# Minibinder design against Theileria bis(5'-adenosyl)-triphosphatase

Target sequence: MAIRPLRFELLKIPQNVEFYVFGHVKVHNSQVFAKTHSSYAFTNIKPFAPGHSLVSPLRVVPRYKDLTPEEMFDWSCLVQVVAESLEKMYDSTSCSIIIQDGPEAGQTIPHLHAHVIPRKKDDIKDPDSIYQKVDNNEGKIKYTPFLPQIPPATHLSHFLHIFHIFYTSFTLL

Starting minibinder: METAEELFEQLVKVIDKFQDLVEDNDVTAEEFKEILKEAKDLIKAFRNSGGFDSGEISDEVEEKFSKLQVAFLRFFLQNL

In silico complex, binder last:
């Protein structure tokens, strides 16, 4: 019996797919920035931190233990690639990677996903408070429609930071 | 001296142009540099006009910039 090699490949994102299934809700194609054979990555519409992204298997798989070996390999590789890309893009050297696996751990959408959040020195005063921020984000998005109030200075700084990262990336190539 | 609404229209056009070039994956370093300079100037002018204080206009600019952010992430991942 031949051993089948595990494969990981970033795929082009189809333009003719409008929505991806995320548990009992939908993720619009405009949020999706990476896709593989069995996984995808997308931005949170209302992130609590710059670069806050989610990585999920395409199949509606509620729990980490229910991943197939092929899905586990593919999903884990995508988490790694996303974390590295976010670090470059947001000029950071660390990421928080958080999985709330099951309702008692704070999962509110029954579809496995990793939160991937680039981190900078002193961006969160108490490191343990990130669990509360992730918890609040999970609950508020689904049950309480909300428009975030982001201070105007923060908006400008965020725009300039992103543009500067992309400019630097192009000139270094 | 331009109004926030006039600057908004210009900023949206620059953001859309930036997104198209990134998605085309055919942008030169020089083209990228020119558009980044234009975008920086417009963002500064838009702030100075009070545009970020207007909820509807600011929300629309944020949505456009969020889509541009996704386009840049797609670009990075395609060129790894």

All structures and binding outcomes here were predicted by computer, and none was measured.

## 1. S58Q, E62M and L73V

Binder L73, in helix 3, rested against target F33 and M89. Loop residue S58 and helix 3 residue E62 had no stable contacts. Predicted binding was weaker, and the starting sequence remained the working design. The model could not place the variant reliably. Valine may have been too short to fill leucine's hydrophobic site, though the other swaps could have contributed.

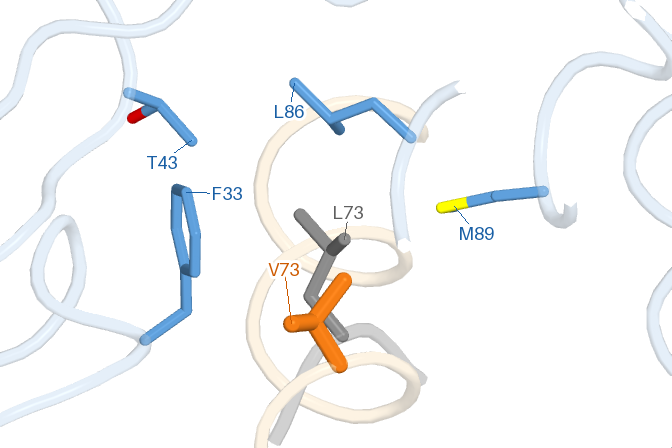
Binder L73V near target F33, T43, L86 and M89, with the old side chain gray, the new one orange and target residues blue. Only one of the repeated predictions is pictured each time, with dashes for its possible hydrogen bonds; the description keeps to bonds found in a majority of the models.

## 2. R47Y and K64E

Neither binder R47 in helix 2 nor K64 in helix 3 touched the target consistently. The variant came out ahead in the prediction and became the working design. The binder shifted, and Y47 lay against target P152, A153 and L156, while E64 stayed free. Binder K33, K40 and F72 also picked up contacts with target F170, F163 and I162, respectively. An aromatic ring plausibly suited the nonpolar patch better than arginine, but the swaps were not separated.

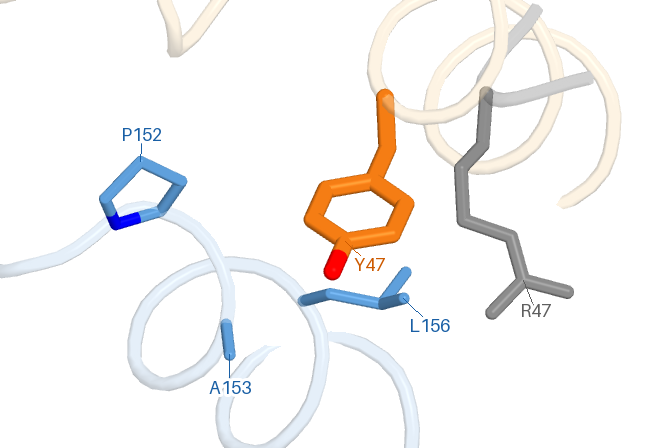
Binder R47Y beside target P152, A153 and L156.

## 3. K33R, K44V and R74F

In binder helix 2, K33 touched target F170 and K44 touched target L160. Binder R74, in helix 3, lay against target I13 and F33 and hydrogen-bonded to N29 and to the backbone of N29 and V32. Predicted affinity was far lower, so the swaps were dropped. No dependable binding position emerged. Phenylalanine cannot donate arginine's hydrogen bonds, which made R74F the likeliest cause of the three.

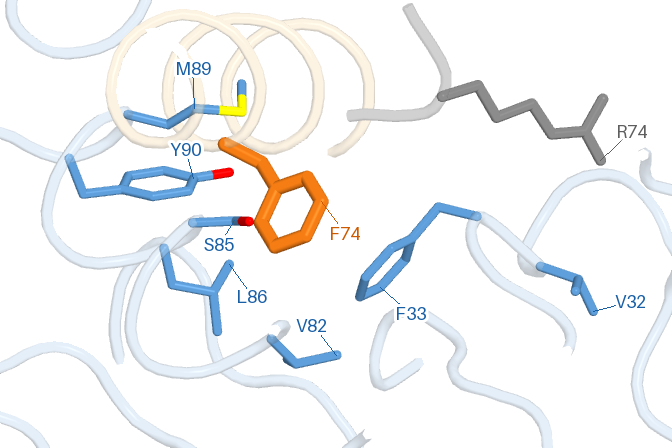
Binder R74F laid onto the earlier pose, near target V32, F33, S85, L86 and M89.

## 4. E62L, S66H and F72V

All three swaps lay in binder helix 3. E62 grazed target H155, S66 hydrogen-bonded to target T43, and F72 pressed against target M89, I162, F163 and F166. By the model, this variant was more likely to bind, and it became the working design.

H66 kept the T43 bond and leaned on target Q31 and T43, V72 retained only M89, and L62 brushed target I150. The binder moved, losing helix 2 contacts with target F163 and F170. A smaller residue at 72 may have let helix 3 settle differently, but the contacts did not clearly explain the gain.

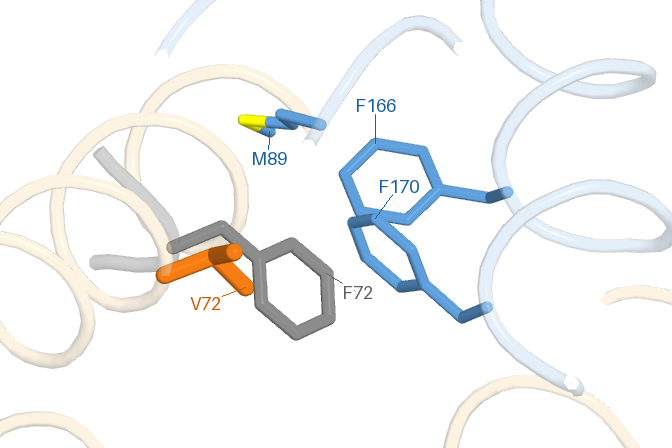
Binder F72V near target M89, F166 and F170, with the old binder laid onto the new pose.

## 5. E63D

Binder E63, in helix 3, had no lasting contact with the target. With this swap the design came out behind in the prediction, and E63 was kept. D63 skimmed target Y143 and P145, and a shift added helix 2 contacts with target F163, Y167 and F170. These changes did not account for the loss, although aspartate's poorer fit in helices might have mattered.

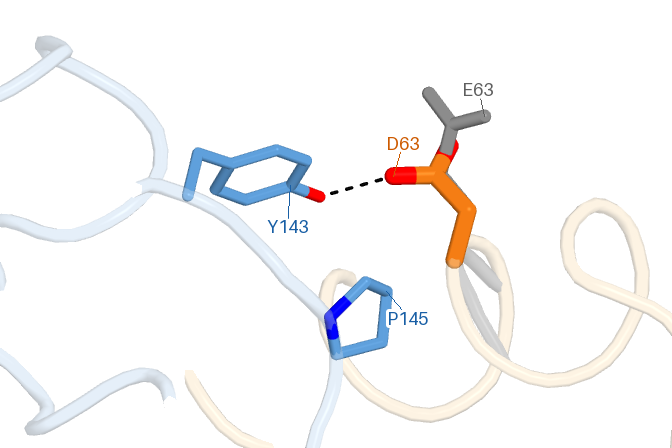
Binder E63D near target Y143 and P145, with the old binder laid onto the new pose.

## 6. F32W, F65L and L68V

Binder F32, in helix 2, touched target L173. In binder helix 3, F65 sat against target F159 and L68 against target F166. Predicted binding was much weaker, and the working design stood. The model found no convincing way to seat this variant. Resizing three hydrophobic residues together could have disturbed either the interface or the packing between the binder's helices.

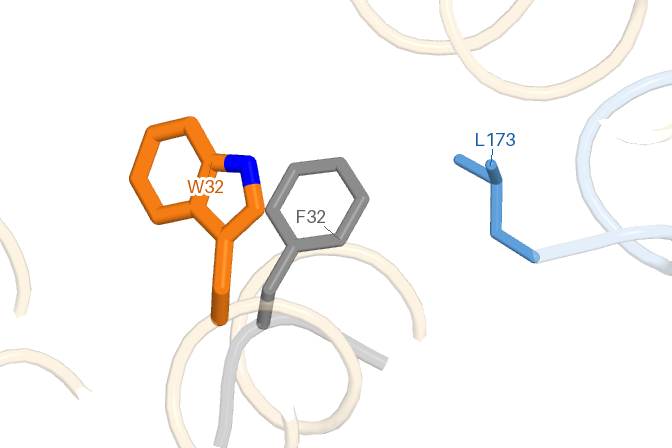
Binder F32W laid onto the earlier pose, near target L173.

## 7. F76I and L77A

Near the end of binder helix 3, F76 contacted target M89 and L173, and L77 contacted target F33 and S85. Predicted affinity rose, and both swaps entered the working design.

I76 nestled against target S85, K88, M89 and F170, while A77 only brushed its neighbors, including target L10, F33 and V81. Binder Q69 gained target M89, and binder L73 gained target S85 and L86. Together, the smaller side chains probably let helix 3 lie closer to the target helix bearing M89.

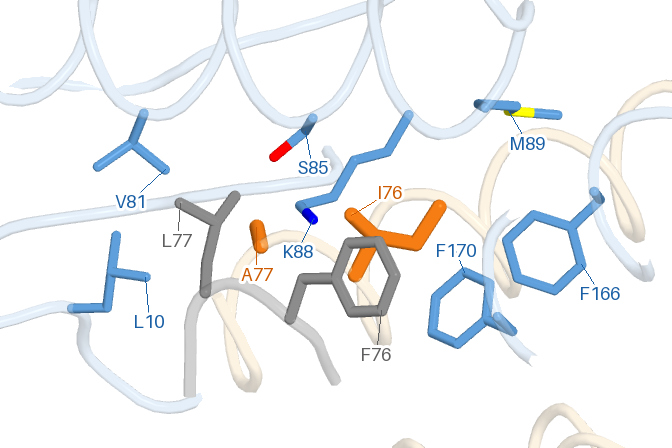
Binder F76I and L77A among target L10, V81, S85, K88, M89, F166 and F170.

## 8. L36E

Binder L36, in helix 2, leaned on target F166. Predicted binding was essentially unchanged, and the swap was not adopted. E36 made no stable contact. As the binder shifted, its I15 met target H155, L156 and F159, while its I43, I57 and F65 lost contacts along the same target helix. The gains may have offset the losses.

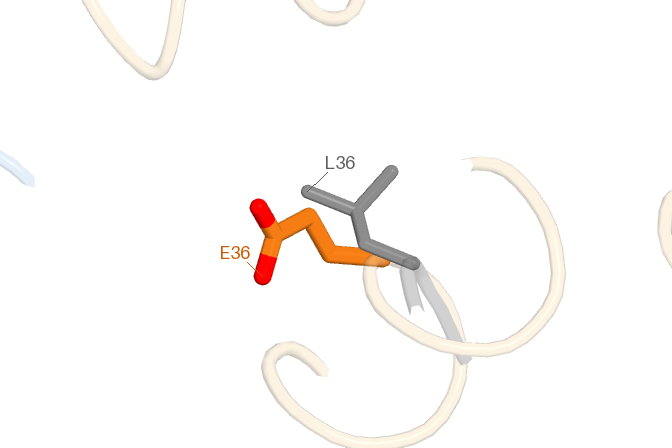
Binder L36E with the old binder laid onto the new pose and no target residue close enough to draw.

## 9. E23G, K40E and V70Y

Binder E23, in helix 1, touched target Q15 and shared a backbone hydrogen bond with target K12. Binder K40, in helix 2, had no regular partner, and V70, in helix 3, sat against target Q31. The variant was far less likely to bind, by the model, and was discarded. Its placement was too uncertain to assign contacts. Tyrosine may have been too bulky for valine's site, though glycine could also have loosened helix 1, and K40E reversed a charge.

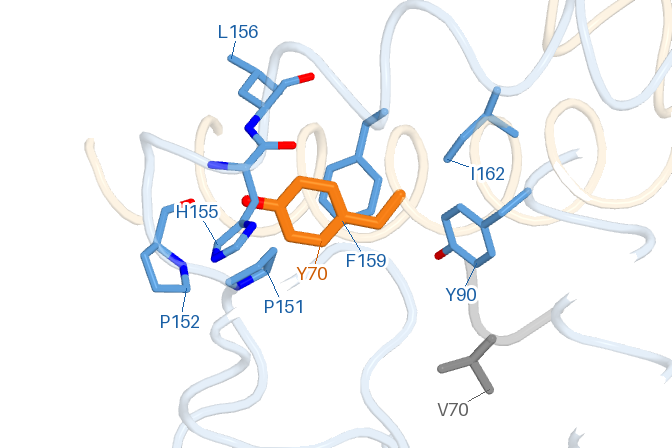
Binder V70Y laid onto the earlier pose, near target Y90, P152, H155, L156 and F159.

## 10. F65L

Binder F65, in helix 3, rested on target F159. The prediction came out about level, so F65 stayed. L65 made only glancing contact with target F146 and I162. The ring thus seemed dispensable, which pointed toward F32W, L68V or the combination as the trouble in variant 6, although the working design had changed since.

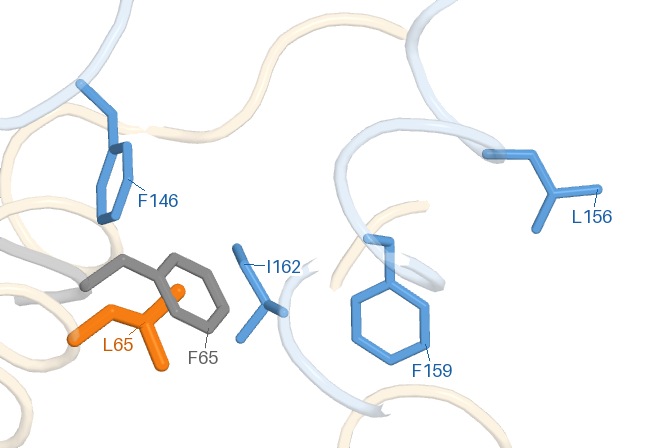
Binder F65L near target F146, L156, F159 and I162.

## 11. D24E, F52H and L73A

Binder D24, in helix 1, grazed target K12, and loop residue F52 grazed target L156. Binder L73 was tucked among target F33, S85, L86 and M89. Predicted affinity fell sharply, and none of the swaps was kept.

The binder took a different pose, in which E24 and H52 had no stable contacts and A73 reached only target F33. As in variant 1, shortening L73 probably left a hydrophobic site underfilled, though neither variant tested that alone.

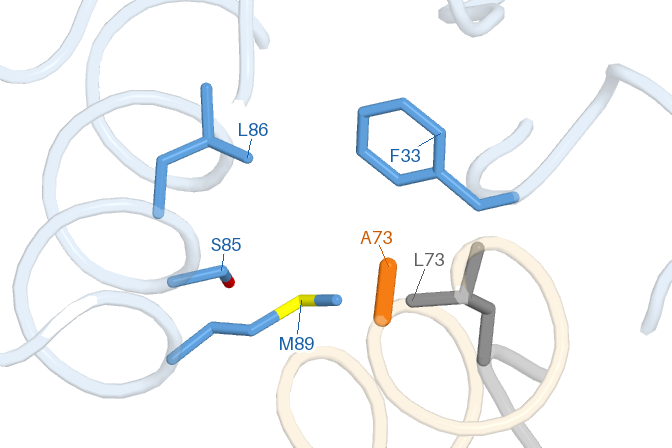
Binder L73A beside target F33, S85, L86 and M89.

## 12. K67E

Binder K67, in helix 3, had no consistent partner on the target. Reversing its charge gave stronger predicted binding, and the variant became the working design.

E67 hydrogen-bonded to target H155 and lay against H155 and S157. The binder shifted, bringing its F32 onto target F163 and its K40 onto target M89 and the K88 backbone. Binder I43, I57 and F65 lost contacts with target F163, L156 and F159, respectively. Glutamate can accept a hydrogen bond from histidine, which lysine's charged tip cannot, and this probably helped secure the new position.

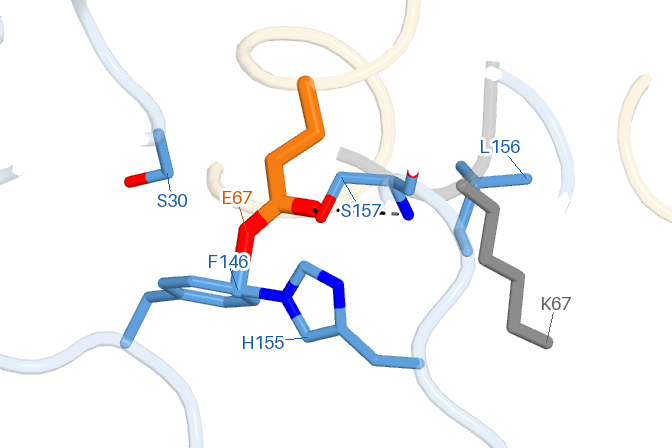
Binder K67E near target S30, F146, H155, L156 and S157, with the old binder laid onto the new pose.

## 13. Q19N and Y47E

Binder Q19, in helix 1, touched target F159, and binder Y47 now lay against target P50 and Y90. The variant came out far behind in the prediction and was set aside.

E47 still touched both residues and even hydrogen-bonded to Y90, while N19 only skimmed target I162. The binder shifted, so its F32 lost target F163 and its F52 lost target F48 and A49. A carboxylate was probably a poor substitute for a ring against proline and tyrosine, but Q19N may have shared the cost.

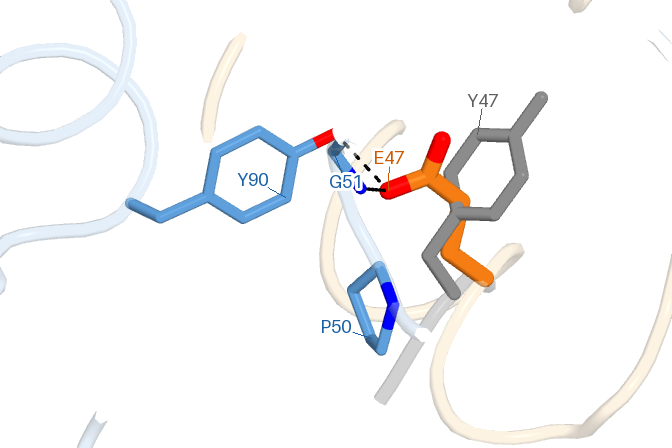
Binder Y47E beside target P50, G51 and Y90.

## 14. Q10K and D41A

Neither binder Q10 in helix 1 nor D41 in helix 2 engaged the target. Predicted affinity held steady, and the working design was retained. The new residues stayed off the interface too, which likely explained the tolerance. Binder F18 gained target F166 and binder R74 gained target Y167, without evident benefit.

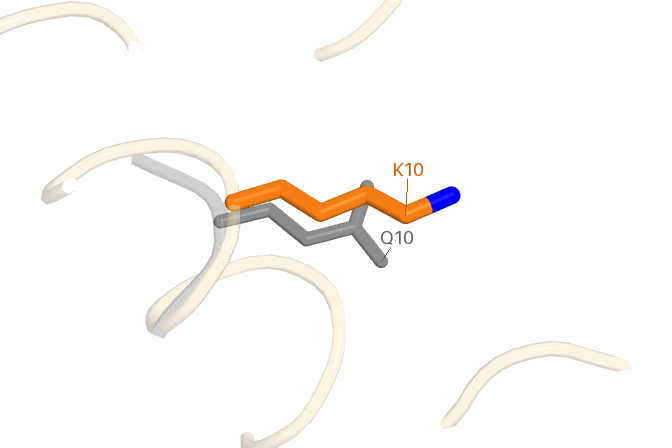
Binder Q10K, with no target residue close enough to draw.

## 15. F52H

Binder loop residue F52 now covered target P47, F48, A49 and P50. By the model, the variant was about as likely to bind, and F52 was kept.

H52 touched only P47 but hydrogen-bonded to its backbone. Binder Y47 lost target Y90, while helix 1 gained contacts with target H155, H158 and I162. These changes may have balanced out. The result also made F52H a less likely culprit in variant 11, although the pose had since changed.

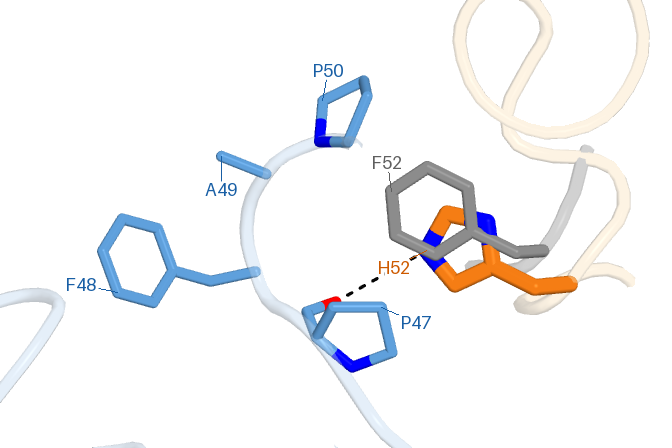
Binder F52H beside target P47, F48, A49 and P50.

## 16. F52Y, S54N and H66S

Binder F52 lay along the target loop from P47 to P50, and nearby S54 had no stable contact. Binder H66 touched target Q31 and hydrogen-bonded to target T43. Predicted binding stayed about the same, so the swaps were not carried forward.

Y52 retained only P47, N54 stayed free, and S66 just grazed T43. Binder I15, V22 and I35 gained target H155, I162 and F159, respectively. Histidine at 66 appeared nonessential here, unless these gains masked its loss.

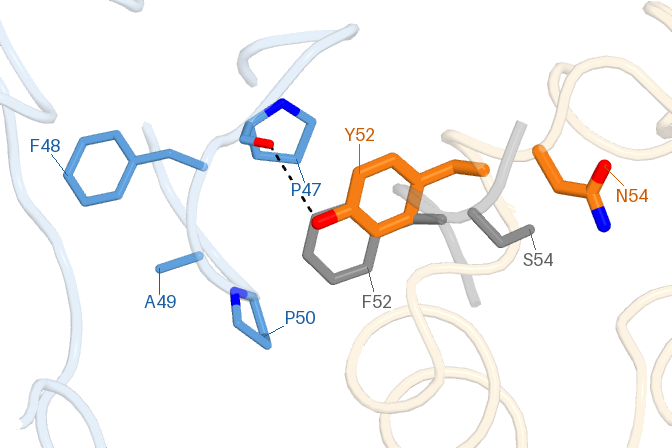
Binder F52Y and S54N near target P47, F48, A49 and P50.

## 17. L21M and F52Y

Binder L21, in helix 1, had no regular target contact, while F52 spanned target P47 to P50. The variant tied with the working design in the prediction and was not adopted. M21 remained off the interface, and Y52 again touched only P47. Broad coverage of this target loop seemed to matter little among the rings tried.

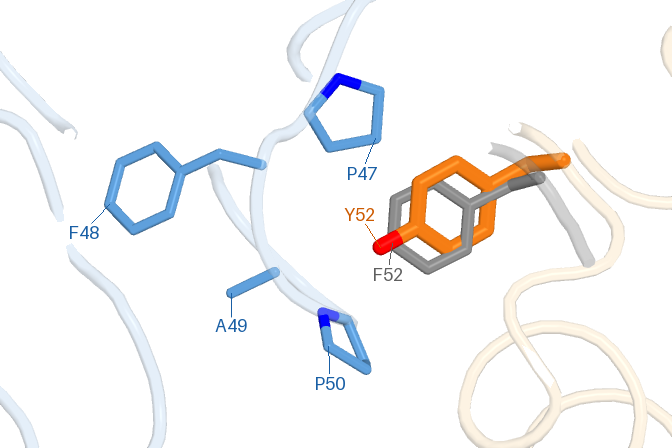
Binder F52Y beside target P47, F48, A49 and P50.

## Final design

The best design was variant 12, carrying R47Y, E62L, K64E, S66H, K67E, F72V, F76I and L77A. It came out far ahead of the start in the prediction, with a confidently modelled interface.

Final sequence: METAEELFEQLVKVIDKFQDLVEDNDVTAEEFKEILKEAKDLIKAFYNSGGFDSGEISDEVLEEFHELQVAVLRFIAQNL

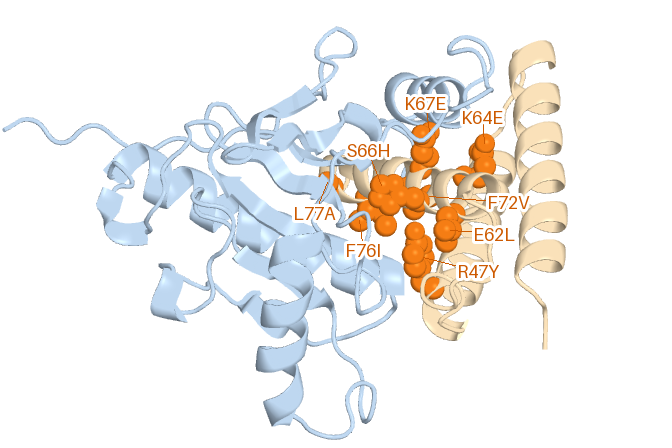
The final complex, with the target pale blue, the binder pale orange and side chains that differ from the start as orange spheres.

## What the predictions favored

Binder helix 3 carried the center of the interface. The predictions favored leucine at 73, among target F33, S85, L86 and M89, and compact nonpolar neighbors: V70 against target Q31, F33 and T43, V72 and I76 against target M89, and a small A77. Polar binder residues flanked this core. R74 hydrogen-bonded to target N29 and the V32 backbone, Q69 to target Y90, and E67 to target H155. Only K67E improved predicted binding as a lone swap.

Binder helices 1 and 2 covered the target's hydrophobic stretch from L156 to F170, using I15, F18, F32 and L36. Binder K40 and K44 formed salt bridges with target D91, and an aromatic residue at 47 was favored against target P50 and Y90. Position 52 accepted phenylalanine, tyrosine or histidine, and L36E, F65L and H66S were tolerated where tried.

The predictions argued against aspartate at binder position 63. With less certainty, since these swaps came in groups, they also argued against shortening L73, enlarging V70, removing R74's hydrogen bonds, making 47 acidic, or combining F32W with L68V.